Mutating a nanobody against a DUF3892 protein

The target is a DUF3892 domain-containing protein from Lactobacillaceae, possibly one domain of it.

Target sequence: MSENVFFNPGQAVASSFDYHEAYVAAKIYRQKNNHELLLVQEKGTGKPYYVFDAAATKDNNQPTKNYHLVNRLK

Starting nanobody: QVKLQESGGGLVQPGESLTLSCAVSVRIESIEEIGWYRQAPGKQREMVASILYKFPPYYLDSVKGRFTVSRDNTKNTVKLQMNSLKPEDTAIYYCNADSQPNNRLYEYWGQGTQVTVSS

Structure prediction before any mutation:
């Protein structure tokens, strides 16, 4: 069951159409920042995976997108 | 929870091989992702190889073709075969795993094992 999360697309720290590549990128980023990371996918067919920092500050002047939460890396 | 114990490090000459092992305290099939990191003195820790369950392994570009990561479900271990070792492979090597007990991936680390390739 997927969870919906909302982020400004410009805050993504990585993206890939390959799940394993996105996963690896998330793990590498976590090493550097010791933050919880969200591996997500935009709704729709053929969309890439994105990685967001769970602590990312949302800018009220920027629109957010709705993503499916795929995994949460703590 | 999940405990990881590395072994197999040592001092070798350039061009030689070593096999590192990581013993896992839970069934390895329950581990979402497991692999190896390394850290040389004064350098950032870097991912060397990763097994994501049911996916082809990931390798750092500088070790591709020389290193092979594999699982041994019978012995409940993950191995890193390191061939054609170079002085730049000198580092502490850490086993690392993600496990997902509650829809969240928790990270676990081993203590590390030293690999030294003489120059």
């Amino acid at each position: 069951m997927s969870e919906n999360v909302f982020f400004n697309p410009g805050q993504a720290v990585a993206s890939s159409f390959d799940y394993h590549e996105a996963y690896v990128a998330a793990k590498i980023y976590r090493q550097k920042n010791n933050h919880e990371l969200l591996l997500v996918q935009e709704k729709g067919t053929g969309k890439p995976y994105y990685v967001f920092d769970a602590a990312a500050t949302k800018d009220n002047n920027q629109p957010t997108k709705n993503y499916h939460l795929v995994n949460r890396l703590k | 929870q999940v405990k990881l114990q590395e072994s197999g490090g040592g001092l070798v000459q350039p061009g030689e091989s070593l096999t590192l092992s990581c013993a896992v305290s839970v069934r390895i099939e329950s581990i979402e992702e497991i692999g190896w990191y390394r850290q040389a003195p004064g350098k950032q820790r870097e991912m060397v190889a990763s097994i994501l369950y049911k996916f082809p392994p990931y390798y750092l570009d500088s070790v591709k073709g020389r290193f092979t990561v594999s699982r041994d479900n019978t012995k409940n271990t993950v191995k890193l075969q390191m061939n054609s070792l170079k002085p730049e492979d000198t580092a502490i090597y850490y086993c690392n795993a993600d496990s997902q007990p509650n829809n969240r991936l928790y990270e676990y680390w081993g203590q590390g094992t030293q690999v030294t390739v003489s120059s």

The site spans a helical face of the target, from Tyr19 to Lys32, and its C-terminal strand and tail, from Leu69 to Lys74. Numbering is sequential along each chain and follows no antibody scheme. Each candidate carries mutations in the nanobody and is compared with the parent, the best design so far. All structures and effects come from computation, not experiment.

1. Owing to Q100K/N103D, the complex is predicted to strengthen. In CDR3, Lys100 keeps the hydrogen bond that glutamine made to target Asn71, and Asp103, like the asparagine before it, only grazes target Arg72. Binder Leu105 gains packing against that arginine. A negative charge may suit this basic stretch, but neither mutation can be credited alone. This candidate becomes the parent.

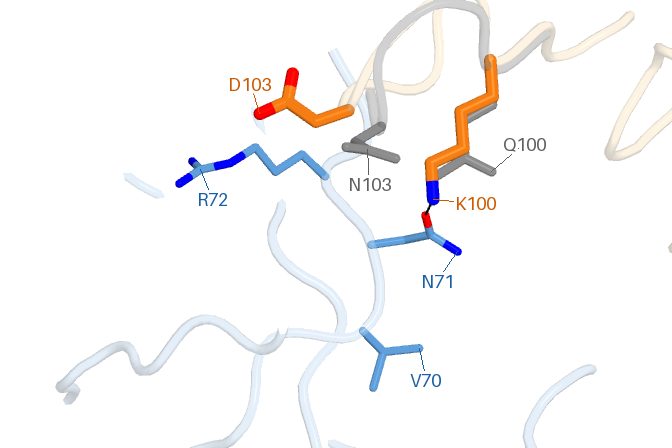
Q100K/N103D near target Val70, Asn71 and Arg72, with old side chains gray, new ones orange and target residues blue. The close-ups each come from a single predicted structure, whose polar contacts are dashed; the text follows the consensus of the predictions, so the two can differ.

2. For predicted binding, Y58F/D98W is strongly detrimental, and no reliable pose emerges. In the parent, CDR2 Tyr58 rests on target His20 and Val24, while CDR3 Asp98 hydrogen-bonds to target Tyr23 and forms salt bridges with target Lys27 and Arg30. Putting a bulky, uncharged ring in place of that carboxylate is the likelier cause. The parent stays.

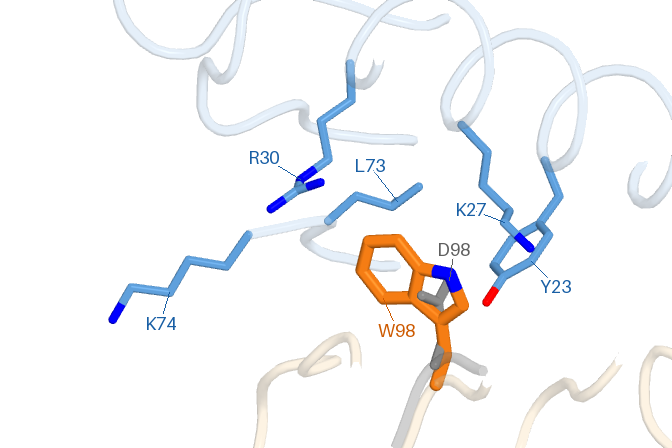
D98W with target Tyr23, Lys27, Arg30, Leu73 and Lys74.

3. Note on S50A/F55L: predicted binding goes down sharply, with no trustworthy placement of the nanobody. Both positions are in CDR2. Alanine lacks the hydroxyl that links Ser50 to target His20, and leucine lacks the flat ring that Phe55 lays against target Tyr19 and His20. Either loss could matter, and neither mutation is kept.

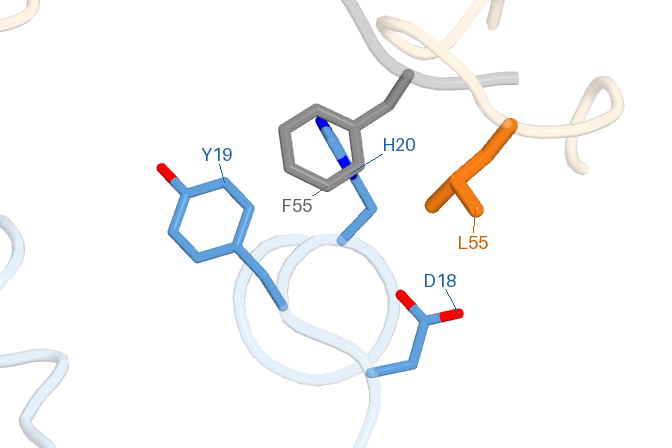
F55L with target Asp18, Tyr19 and His20.

4. If Y58W were made, binding would be expected to improve. Tryptophan keeps the tyrosine's packing on target His20 and Val24 and adds a hydrogen bond to target Glu21. Its broad ring, which carries an NH donor, plausibly suits this partly hydrophobic, partly polar patch. Trp58 is carried forward.

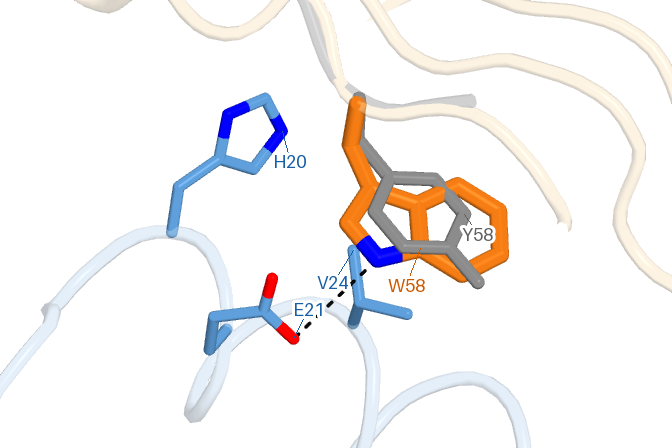
Y58W with target His20, Glu21 and Val24.

5. Owing to F55Y/N96Y, the modelled complex weakens greatly. Tyr55 still lies against target Tyr19 but loses target His20. In CDR3, Asn96 hydrogen-bonds to target Lys27, whereas Tyr96 hardly reaches it. New contacts form elsewhere, but binder Glu33 and Met47 stop packing on that lysine, and binder Tyr37 leaves target Gln31. A large ring at 96 may disturb the fit around the lysine. The parent is unchanged.

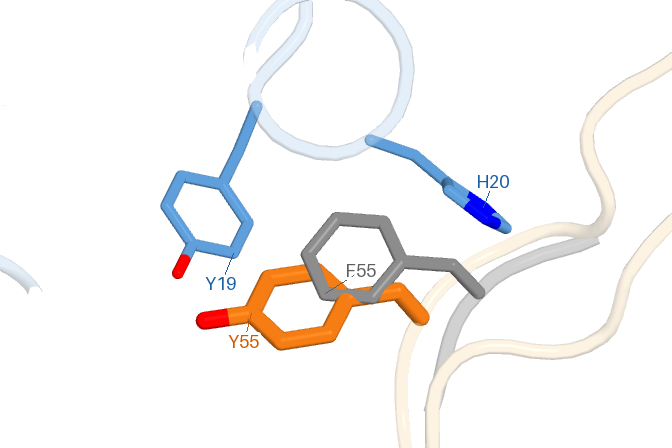
F55Y with target Tyr19 and His20.

6. For binding to the target, Y106E is predicted to be detrimental. CDR3 Tyr106 packs against target Lys74, while glutamate finds no lasting contact despite its complementary charge. A new backbone hydrogen bond between binder Arg45 and target Gln31 does not compensate. The lysine seems better served here by a ring to lie against, and Tyr106 stays.

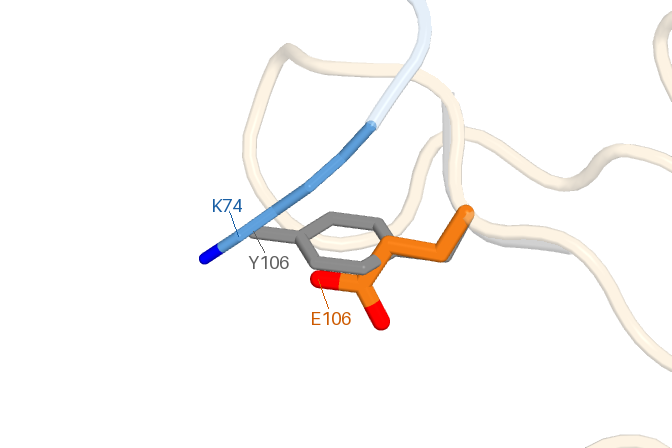
Y106E with target Lys74.

7. Note on S50P/D98F: computed binding falls steeply, and the pose is uncertain. Proline cannot make Ser50's hydrogen bond to target His20 and may strain the backbone. Phenylalanine, like tryptophan earlier, cannot reproduce Asp98's polar bonds to target Tyr23, Lys27 and Arg30. Both are dropped.

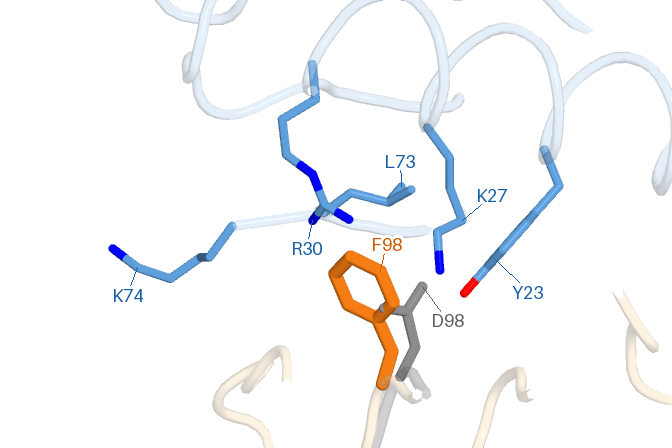
D98F laid onto the parent's pose, with target Tyr23, Lys27, Arg30, Leu73 and Lys74.

8. If D98S/D103W were made, binding would probably be severely compromised, as the prediction settles on no convincing complex. Serine is small and polar but cannot form Asp98's salt bridges. Tryptophan adds bulk where Asp103 only brushes target Arg72. The repeated losses suggest that position 98 needs its charge, although a second mutation accompanies each one. The parent stands.

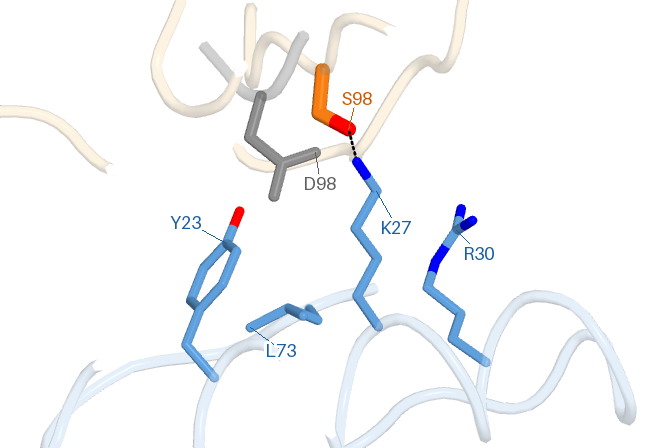
D98S with target Tyr23, Lys27, Arg30 and Leu73.

9. Owing to E32P/S50Y/L52H, the complex is predicted to weaken drastically, leaving no dependable pose. CDR1 Glu32 has only a glancing contact with target Tyr23, but CDR2 Leu52 nestles against target Tyr19, His20 and Tyr23. A polar histidine may fit those rings poorly, tyrosine at 50 may crowd target His20, and proline may bend CDR1. These effects cannot be separated, and none of the mutations is kept.

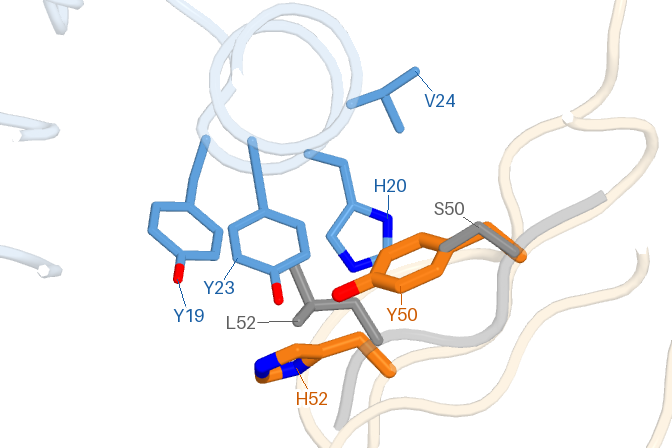
L52H and S50Y with target Tyr19, His20, Tyr23 and Val24.

10. For modelled binding, S50N/L105Y is highly detrimental, and the nanobody's position becomes unclear. In the parent, CDR3 Leu105 packs on target Tyr23, Asn71, Arg72 and Leu73, while its backbone hydrogen-bonds to that of target Arg72 and Lys74. Tyrosine may be too large for this junction of helix and strand, though asparagine at 50 could also upset the bond to target His20. The parent remains.

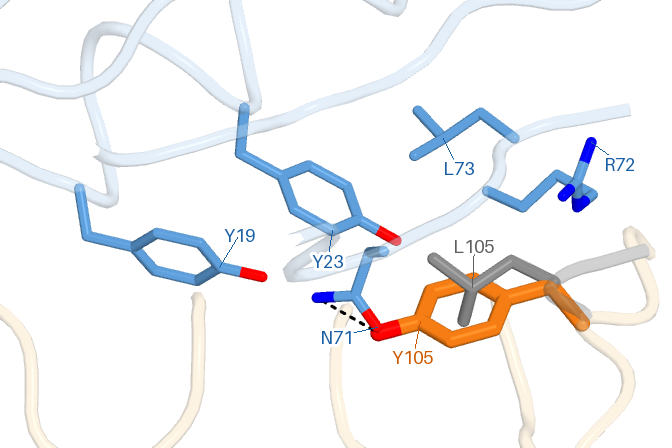
L105Y with target Tyr19, Tyr23, Asn71, Arg72 and Leu73.

11. Note on F55Y/N102S: predicted binding goes up. This time Tyr55 keeps the phenylalanine's packing on both target Tyr19 and His20. CDR3 position 102 makes no persistent contact before or after, so the contacts do not explain the gain. Tyrosine is evidently tolerated at 55, which points to N96Y as the problem in candidate 5. Both mutations enter the parent.

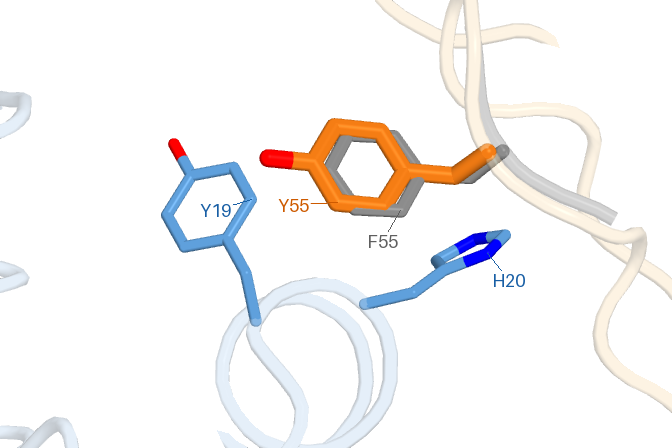
F55Y with target Tyr19 and His20.

12. If L52Q/P56L/W58M were made, binding would be expected to suffer badly, and no credible pose is found. Glutamine puts a polar group where Leu52 meets the target's aromatic rings. Leucine loosens the backbone at Pro56, which hydrogen-bonds to target His20, and methionine gives up Trp58's ring and its bond to target Glu21. Together they probably undo the fit of CDR2, and all are discarded.

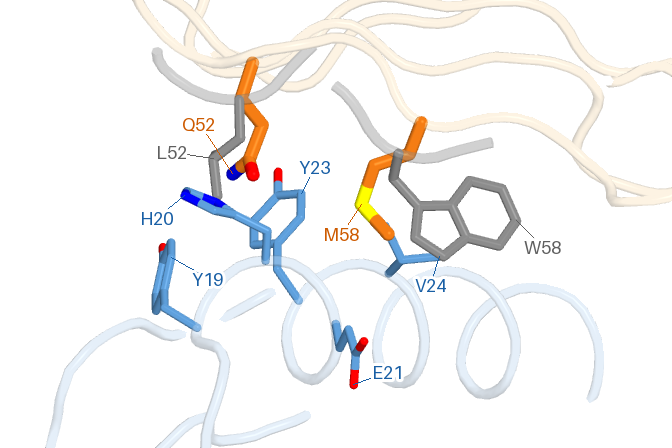
L52Q and W58M with target Tyr19, His20, Glu21, Tyr23 and Val24.

13. Owing to K54D/R104E, the computed complex weakens markedly. CDR2 position 54 has no stable target contact in either form. CDR3 Arg104 packs on target Arg72 and Lys74 and forms a salt bridge with target Glu36, though it sits close to the like charge of Arg72. Glu104 keeps the packing and bridges to Lys74 instead. Binder Glu32 gains a hydrogen bond to target Asn71, but binder Tyr106 loses its hold on target Lys74. The parent is retained.

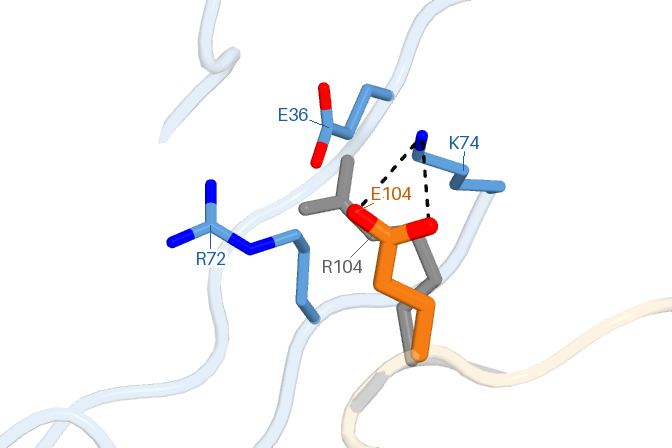
R104E with target Glu36, Arg72 and Lys74.

14. For predicted binding, R104E alone is strongly detrimental. Glutamate again trades the salt bridge with target Glu36 for one with target Lys74, so this mutation is enough to produce a large loss without K54D. In this parent, the original bridge may be worth more than relief from repulsion by target Arg72. Arg104 stays.

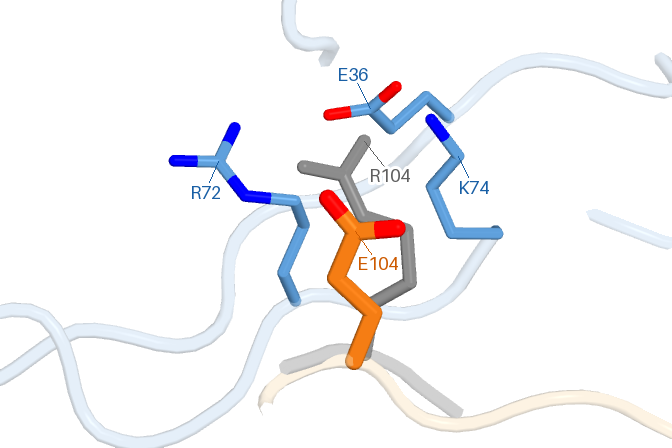
R104E as a single mutation, with target Glu36, Arg72 and Lys74.

15. Note on K54D/W58Y/P101V: modelled binding goes down considerably. Position 54 and CDR3 position 101 make no sustained target contact before or after. Tyr58 keeps target Val24 but loses the packing on target His20 and the bond to target Glu21, while binder Glu32 gains packing on target Tyr23. Reversing Y58W probably contributes, though the other mutations could act indirectly. The parent is unchanged.

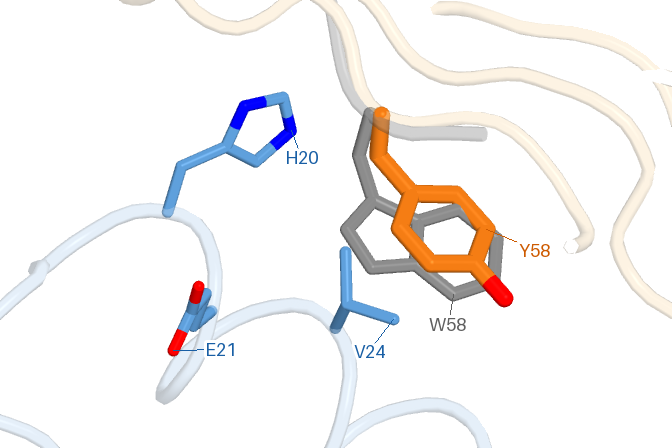
W58Y with target His20, Glu21 and Val24.

16. If E32K/W58Y were made, binding would probably be compromised, according to the prediction. Lys32 of the binder, like the glutamate, only skims target Tyr23 and Asn71. Tyr58 packs on target His20, Glu21 and Val24 and makes a backbone hydrogen bond to His20, but the bond to Glu21 is gone. Despite new hydrogen bonds elsewhere, binder Glu33 and Met47 lose packing on target Lys27, and binder Tyr55 leaves target His20. The result again fits a preference for tryptophan, and the parent stays.

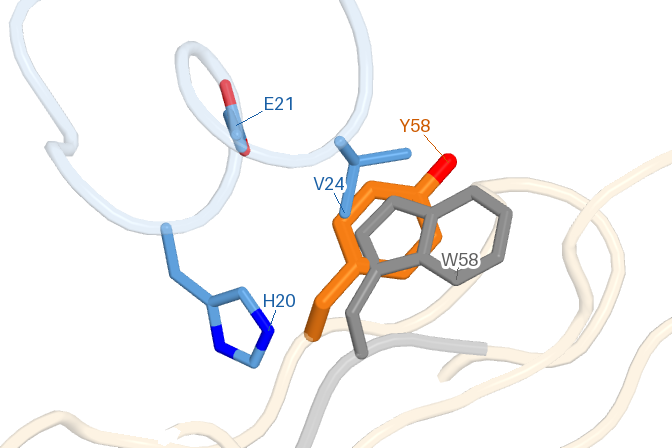
W58Y from E32K/W58Y, with target His20, Glu21 and Val24.

17. Owing to E33F/P101V/R104E, the complex is predicted to strengthen. In CDR1, Phe33 gives up the glutamate's salt bridge with target Lys27 but still packs on it and on target Tyr23. Val101 makes no steady contact, and Glu104 packs on target Arg72 and Lys74 without a salt bridge. Backbone hydrogen bonds form between binder Met47 and target Gln31 and between binder Asp103 and target Arg72, while binder Ser50, Pro56 and Trp58 let go of target His20. R104E and P101V both appear in earlier losses, so Phe33 may allow a shifted fit that accommodates them, but it is never tested alone. All three are kept.

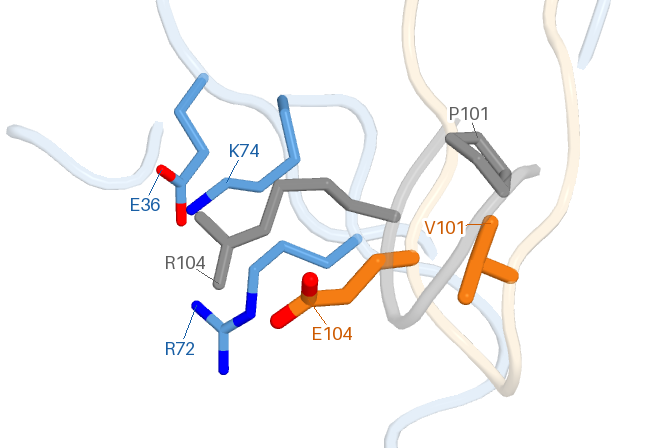
R104E and P101V with target Glu36, Arg72 and Lys74.

Candidate 17 is the best design overall, with a confidently modelled interface and predicted binding far better than at the start. It carries E33F/F55Y/Y58W/Q100K/P101V/N102S/N103D/R104E.

Final nanobody: QVKLQESGGGLVQPGESLTLSCAVSVRIESIEFIGWYRQAPGKQREMVASILYKYPPWYLDSVKGRFTVSRDNTKNTVKLQMNSLKPEDTAIYYCNADSKVSDELYEYWGQGTQVTVSS

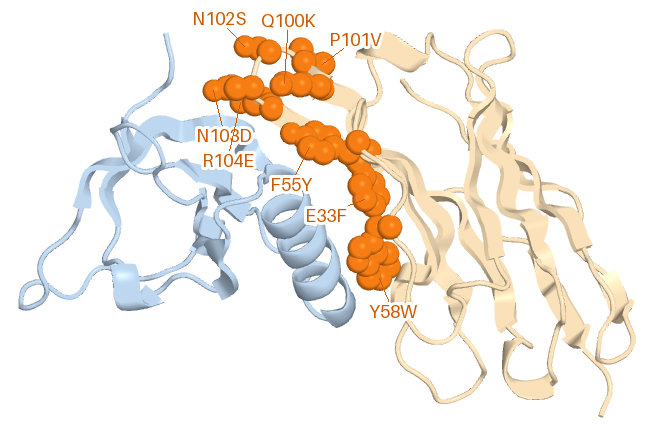
The final complex, with the target pale blue, the nanobody pale orange and the mutated side chains as orange spheres.

Along the target's helix, the predictions favor hydrophobic and aromatic side chains: binder Leu52 and an aromatic 55 against target Tyr19 and His20, Trp58 on target Val24 and Ile28, and, in the final combination, Phe33 on target Tyr23 and Lys27. Target Lys27 and Arg30 call for polar and acidic partners, supplied by binder Asn96, Asp98 and Glu107. At the target's C-terminal end, the favored arrangement pairs the CDR3 backbone with the target's, with binder Leu105 between helix and strand and Tyr106 against target Lys74.

The predictions disfavor glutamate at binder position 106 and, on evidence from combined mutations only, large rings at 96 or 105, loss of the charge at 98, polar residues at 52 and replacement of Ser50. They also warn against matching charges by inspection: glutamate at 104 loses heavily alone, even with a new salt bridge, and is favored only alongside Phe33 and Val101.